The target was a bacterial transcription activator effector binding domain-containing protein: MNAKEPHRRVVADQHIISVNRRVSVDGLDEFIDEAMNGMARLLEGNGYPFVIYHDGLTVDSPGTVEVCQPIDPDFGRRLELPEGIIRRVEPEHVEAWVTVSRAELAFPEIDEIYAGLDADLTDRGWQRNGAPREVYWGEWNDAAIDDPTCDVCFPVVPYPDEM

The starting binder was a nanobody: EVQLVESGGGVVQPGGSLRLSCAASGFIFSRHDMYWYRQAAGIERELIASIIDDDYTKYVDSVKGRFTISRDNSENTMYLQMNSLRAEDTGLYYCASAPKYGASAGLGLFYWGQGTLVTVSS

Predicted structure:
Amino acid sequence: MNAKEPHRRVVADQHIISVNRRVSVDGLDEFIDEAMNGMARLLEGNGYPFVIYHDGLTVDSPGTVEVCQPIDPDFGRRLELPEGIIRRVEPEHVEAWVTVSRAELAFPEIDEIYAGLDADLTDRGWQRNGAPREVYWGEWNDAAIDDPTCDVCFPVVPYPDEM
Amino acid sequence: EVQLVESGGGVVQPGGSLRLSCAASGFIFSRHDMYWYRQAAGIERELIASIIDDDYTKYVDSVKGRFTISRDNSENTMYLQMNSLRAEDTGLYYCASAPKYGASAGLGLFYWGQGTLVTVSS
Repeated sequence: MNAKEPHRRVVADQHIISVNRRVSVDGLDEFIDEAMNGMARLLEGNGYPFVIYHDGLTVDSPGTVEVCQPIDPDFGRRLELPEGIIRRVEPEHVEAWVTVSRAELAFPEIDEIYAGLDADLTDRGWQRNGAPREVYWGEWNDAAIDDPTCDVCFPVVPYPDEM
Repeated sequence: EVQLVESGGGVVQPGGSLRLSCAASGFIFSRHDMYWYRQAAGIERELIASIIDDDYTKYVDSVKGRFTISRDNSENTMYLQMNSLRAEDTGLYYCASAPKYGASAGLGLFYWGQGTLVTVSS
């Protein structure tokens, strides 16, 4: 079994459009598909769509999920957005990340992948600093199930020096 | 209301076969990955088979070659064909599902059935 090598990267400010909604687990896939397709019909994006799992989503309670599409900053100023789509800046951050296939973005492998990311952070003196996200850089529906297609990631910061 | 209802459990002799079913309702079945877990008495629940993206199947080594997971999206049903059953296969068999997206949101995404009992008597 090959272990995934975690990485860290700086992500600059991203101008995005997004759909941000409180959703239940039973509606999650439909929401993500609808949001991605809706934004793709408006424009050809400037970067890969990504999904932020802001909080709290369980089978027992809805959570806040945001589906994001990076855009050219000048384009977003001129386009009137349909109801439900907002424009905002996703701020610059450092993130820990690893590339996964569709098979690996499923249980149980995804648990091992996140455990590996967390262990690497602890070992190197970093900690999580934000909600997890999935960056869909591949052709999700067309890629072979074992081909790399997505990055899983979360924002990180160093532990402060203290005694 | 989400429900996963297992059926098809029973008592069978070693070397026999059983076919388990999991009927799903309350969510869009075709948008979920599906799983079989089992739990023997006094032992933690273990994943034994999964079907990802409709037709990508995975098995734990102890059942590989003997068990076959499948799904029928038109019937909202998942199946487990269990052949060459052994005493060690005795346990409570659970159906589970999780959305195809959103795994990064964590462990709270699973829906669980209540289980169906399989007893392989020697």

The site combined an acidic helix carrying target Asp29, Glu30 and Asp33, a loop presenting Phe107, and a patch around Tyr53, Tyr114 and Glu134 reached by the binder's CDR3. Numbering is sequential along each chain, and swaps always refer to the binder. All structures and outcomes here were computed rather than measured, so real binding may differ.

We begin with Arg31Asn, Ala98Gly, Ser104Leu and Gly106Ser. In CDR1, Arg31 had formed a salt bridge with target Asp33, while in CDR3, Ser104 had hydrogen-bonded to target Tyr114 and Glu134. Predicted binding was greatly reduced. Leu104 lay against target Tyr53 and Pro132, but those polar bonds were gone, a likely cause.

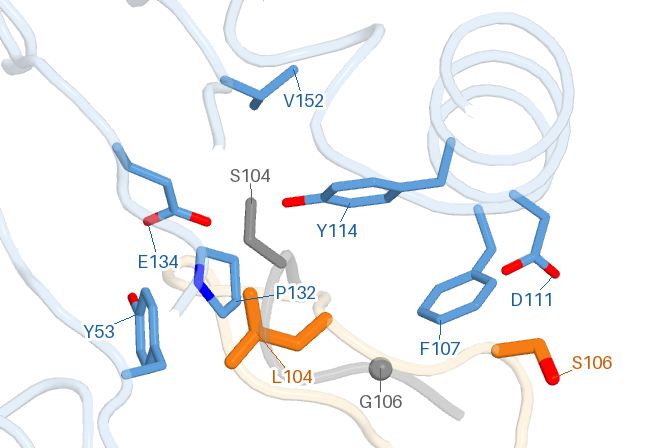
Ser104Leu and Gly106Ser are shown near target Tyr53, Phe107 and Glu134, with old side chains gray, new ones orange and the target blue. These views use one predicted model apiece and draw its polar contacts as dashes; the discussion ignores those that don't recur across predictions.

Arg31Tyr, Asp33Leu and Tyr35Arg changed CDR1, where Tyr35 had rested on target Phe107 and bonded to its backbone. This mutant was far inferior by the score. It could not be placed reliably, perhaps because both Tyr35 and the Arg31 salt bridge were removed.

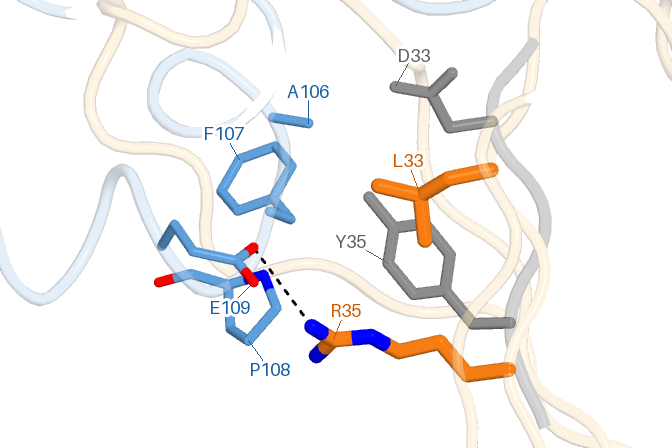
Tyr35Arg and Asp33Leu appear near target Ala106 and Phe107.

Next came Gly26Tyr, Lys58Asn and Gly108His. Lys58 had paired with target Glu109, and Gly108 had bonded backbone to backbone with target Val59. Predicted binding was essentially unchanged, and the starting design stayed. Both contacts vanished, suggesting that neither was essential.

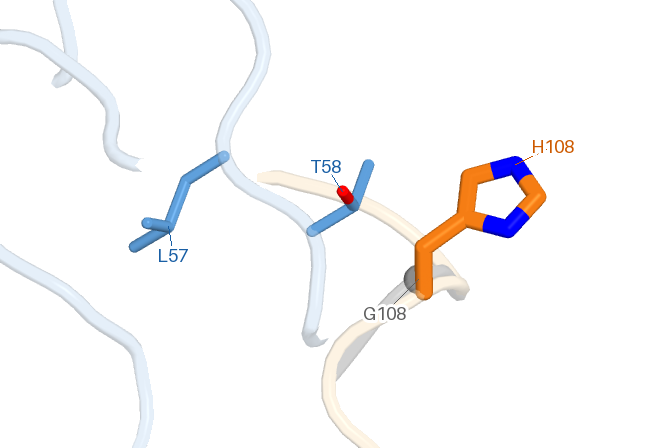
Gly108His appears near target Leu57 and Thr58.

Pro99Asp, Leu107Val, Gly108Ala and Phe110Tyr altered CDR3, where Pro99 had touched target Val25 and Leu28, and Phe110 target Phe107. The mutant underperformed badly in silico. No dependable pose emerged; a charge among those hydrophobic neighbors may have been costly.

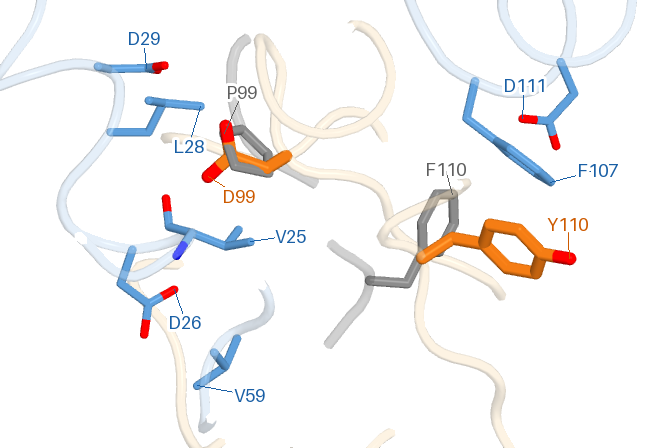
Pro99Asp and Phe110Tyr appear near target Val25 and Phe107.

His32Trp, Tyr35Lys, Gly102Ile and Ser104Asn included the glycine whose backbone had bonded to target Tyr53. The result was a much poorer predicted binder. Its placement was uncertain, so crowding by isoleucine was only one possible explanation.

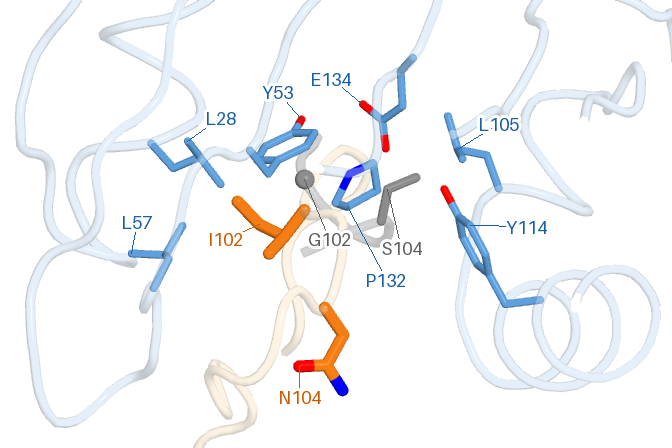
Ser104Asn and Gly102Ile are overlaid on the earlier pose near target Tyr53 and Glu134.

Then came Gly26Arg, Asp33Phe, Tyr101Arg and Gly106Met. Binder Asp33 had grazed target Ala106, and Tyr101 had hydrogen-bonded to target Asp29 and Asp33. Predicted binding was improved, making this the best design so far. Arg101 formed salt bridges with both aspartates and lay along target Ile32, Tyr136 and Trp140, while Phe33 met target Leu105 and Ala106. Matching the helix's negative charge plausibly helped, though no swap was tested alone.

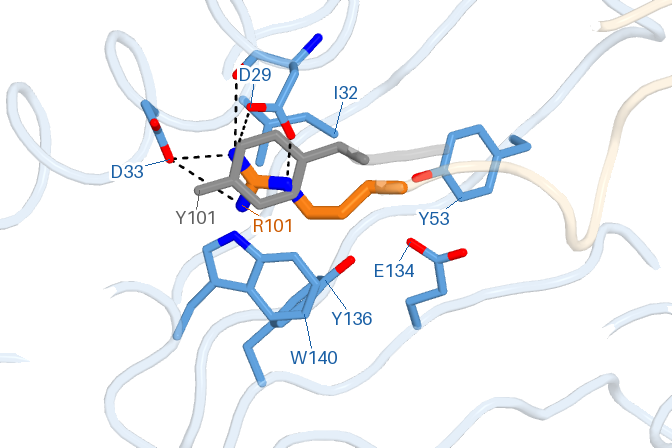
Tyr101Arg appears near target Asp29, Asp33 and Trp140.

On that background, Tyr35Phe, Arg101His, Gly102Glu and Ala103Asp replaced residues touching target Phe107, the acidic helix, Tyr53 and Ile110, respectively. Predicted binding fell sharply. There was no trustworthy pose, but trading arginine away and adding acids probably suited this acidic site poorly.

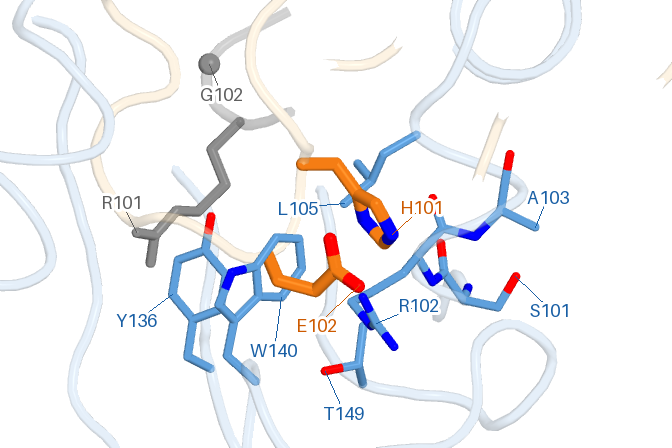
Arg101His and Gly102Glu are overlaid on the earlier pose near target Tyr136 and Trp140.

Another mutant combined Asp53Gly, Ala98Phe and Met106Gly. Asp53 had skimmed target Ile145, Ala98 had touched target Phe107, and Met106 had lacked a steady partner. It was superior by the score and became the best design so far. Phe98 and binder Leu107 both lay against target Phe107, suggesting a fuller hydrophobic enclosure of that ring.

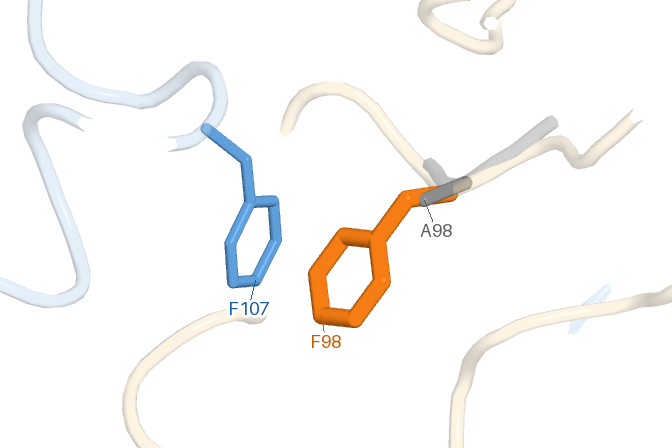
Ala98Phe appears beside target Phe107.

Arg26Gly, Phe33Thr and Lys100Met followed. Phe33 had rested on target Leu105 and Ala106, while Lys100 had brushed target Asp29, Leu105 and Trp140. This mutant outperformed its parent in silico and was carried forward. The new residues made only glancing contacts, and Arg101 lost its bridge to target Asp33, but binder Phe27, Ile28 and Arg31 gained packing on target Asp26, Glu30 and Asp33. CDR1 may have settled more closely.

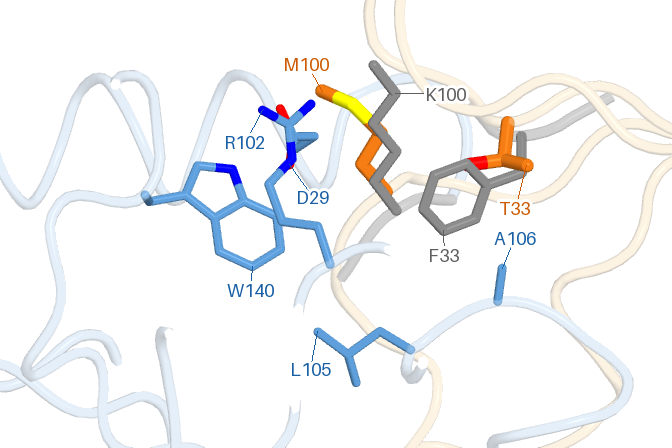
Lys100Met and Phe33Thr appear near target Leu105, Ala106 and Trp140.

Gly53Asp, Met100Arg, Arg101Tyr and Gly108Glu replaced, among others, the arginine paired with target Asp29. The mutant was a poorer predicted binder. Asp53 gained a salt bridge to target Arg102, but Arg100 brought a like charge near that same residue. This repulsion and the lost Arg101 bridge may have outweighed the gain.

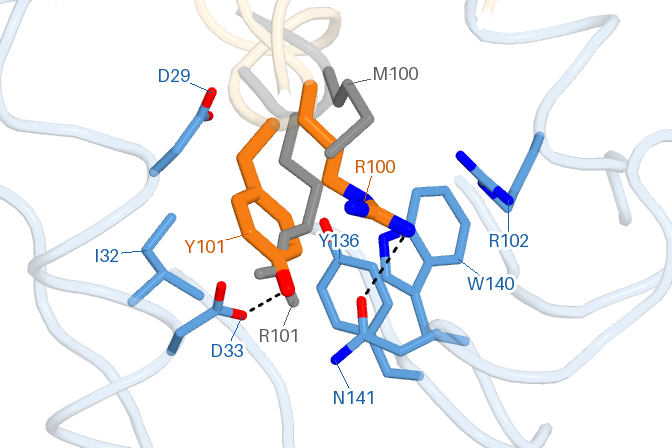
Arg101Tyr and Met100Arg appear near target Asp29 and Arg102.

Arg31Thr, Tyr35Phe, Tyr56Asn and Phe110Arg spanned all three loops. The old residues had contacted the acidic helix, target Phe107 and, through Tyr56, target Ala103, Ile145 and Asp146. By the score, this was far inferior. The model found no reliable pose, possibly because several anchors changed together.

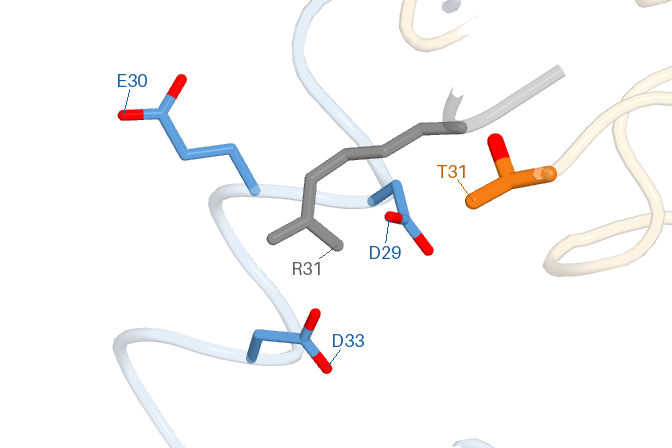
Arg31Thr appears near target Asp29, Glu30 and Asp33.

With Gly53Pro, Tyr56Ile and Phe98Leu, aliphatic side chains replaced the rings lying on target Ile145 and Phe107. Predicted binding was strongly reduced. The new contacts could not be established, but the flat rings may have fitted better, or proline may have strained CDR2.

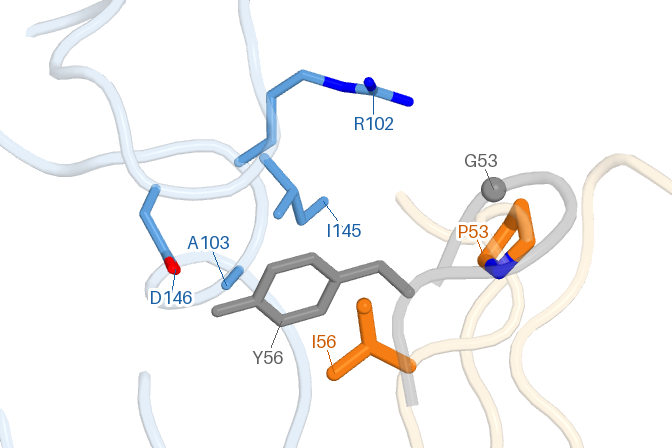
Tyr56Ile and Gly53Pro appear near target Arg102 and Ile145.

Ile28Tyr, Arg31Lys and Tyr56Phe came next. Ile28 had touched target Glu30, and Arg31 had bridged target Asp29 and Asp33. The mutant underperformed the best design so far in silico. Phe56 kept tyrosine's packing partners, but Lys31 reached only Asp29, and CDR3 lost backbone bonds to target Tyr53 and Glu134. Arginine's broader charged group probably spanned the acids better.

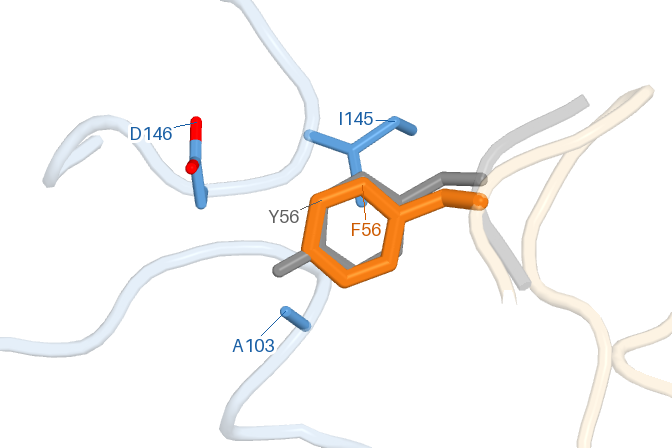
Tyr56Phe appears near target Ala103, Ile145 and Asp146.

Arg31His, Gly102Tyr, Ser104Tyr and Leu109Lys changed contacts with the acidic helix, the Tyr53 patch and, through Leu109, target Val25 and Leu57. A far poorer predicted binder resulted. The pose shifted, with Tyr102 bonding to target Asp33, Tyr104 to target Arg128, and Lys109 to target Asp26. The tyrosines were probably too bulky for the original fit.

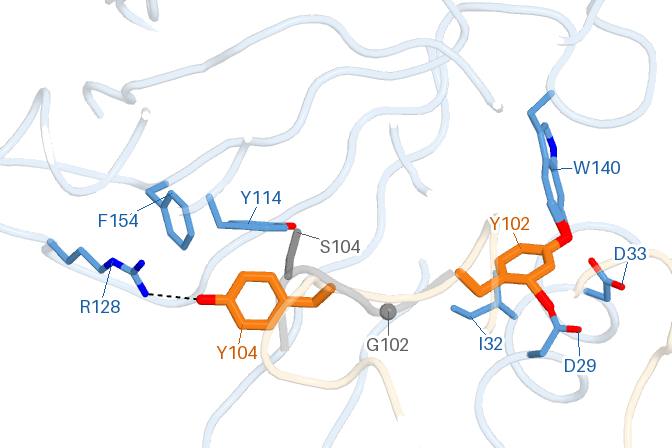
Ser104Tyr and Gly102Tyr appear near target Asp33, Tyr114 and Arg128.

His32Gln, Met100Arg, Gly102Pro and Ser104Leu also replaced the small residues bonded to target Tyr53, Tyr114 and Glu134. Predicted binding dropped steeply. Pro102 lay against target Leu105 and Trp140, and Leu104 against target Leu28, Tyr53 and Leu57. This packing apparently could not replace the serine's hydrogen bonds.

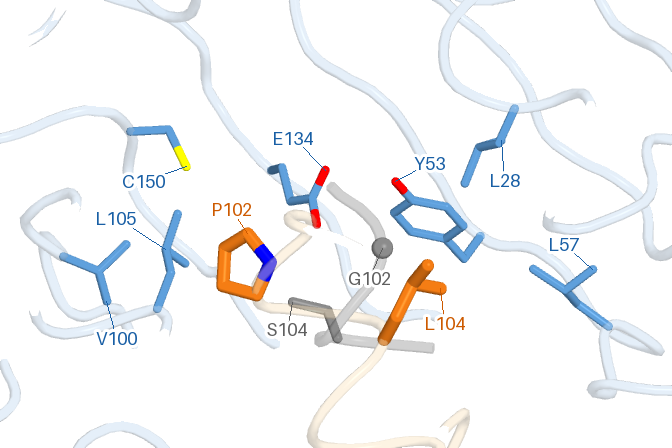
Ser104Leu and Gly102Pro appear near target Tyr53, Leu105 and Glu134.

Tyr56Leu, Pro99Ala and Tyr111Asp were tried together. Pro99 had touched target Val25, while Tyr111 had covered target Val25, Asp26 and Val59. The mutant underperformed heavily in silico. Leu56 and Ala99 scarcely reached the target, and Asp111 kept only Val59, so the smaller side chains likely left too little contact.

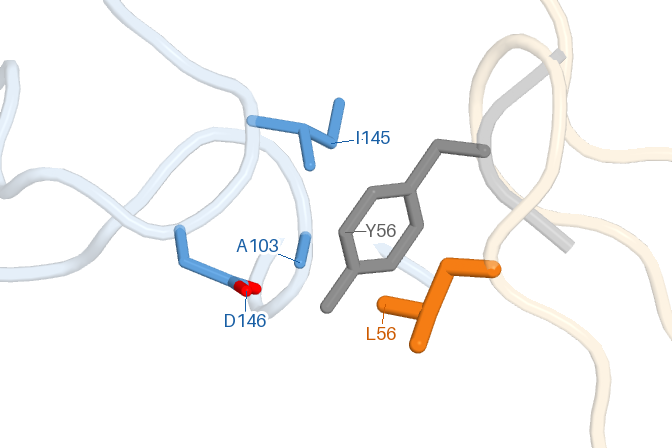
Tyr56Leu appears near target Ala103, Ile145 and Asp146.

Ile52Leu, Phe98Met and Phe110Tyr changed an isoleucine touching target Ala103, Ala106 and Ile145, and both phenylalanines on target Phe107. This mutant was far inferior by the score. Most of that packing survived, although binder Lys58 and Gly102 lost hydrogen bonds. The contacts did not readily explain so large a drop.

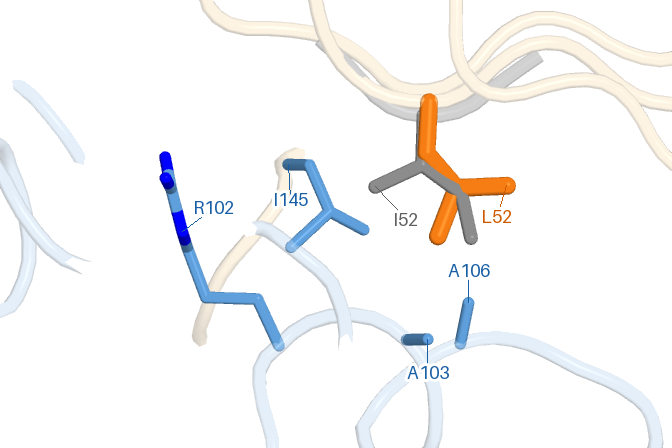
Ile52Leu appears near target Ala103, Ala106 and Ile145.

The best design overall came from the Arg26Gly, Phe33Thr and Lys100Met mutant: EVQLVESGGGVVQPGGSLRLSCAASGFIFSRHTMYWYRQAAGIERELIASIIGDDYTKYVDSVKGRFTISRDNSENTMYLQMNSLRAEDTGLYYCASFPMRGASAGLGLFYWGQGTLVTVSS

It differed from the start by Asp33Thr, Asp53Gly, Ala98Phe, Lys100Met and Tyr101Arg, and was a far better predicted binder with a confidently modelled interface.

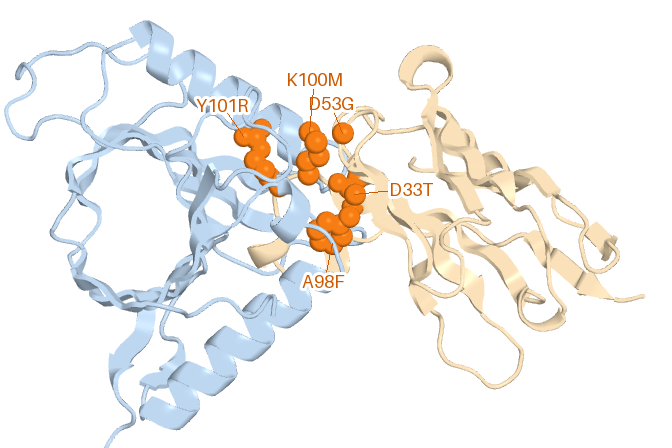
The final complex shows the target in pale blue, the binder in pale orange and the changed side chains as orange spheres.

So what did this target want? Because swaps came in groups, each preference was an inference. The predictions favored arginines at binder positions 31 and 101 facing the acidic helix, and Tyr35, Phe98 and Phe110 around target Phe107. They favored small Gly102 and hydrogen-bonding Ser104 against target Tyr53, Tyr114 and Glu134, with binder Ile52, Pro99, Tyr111 and an aromatic ring at 56 supplying the surrounding packing. They disfavored bulk at 102 or 104, added acids in CDR3, arginine at 100 near target Arg102, and trading the contacting rings for smaller or charged side chains.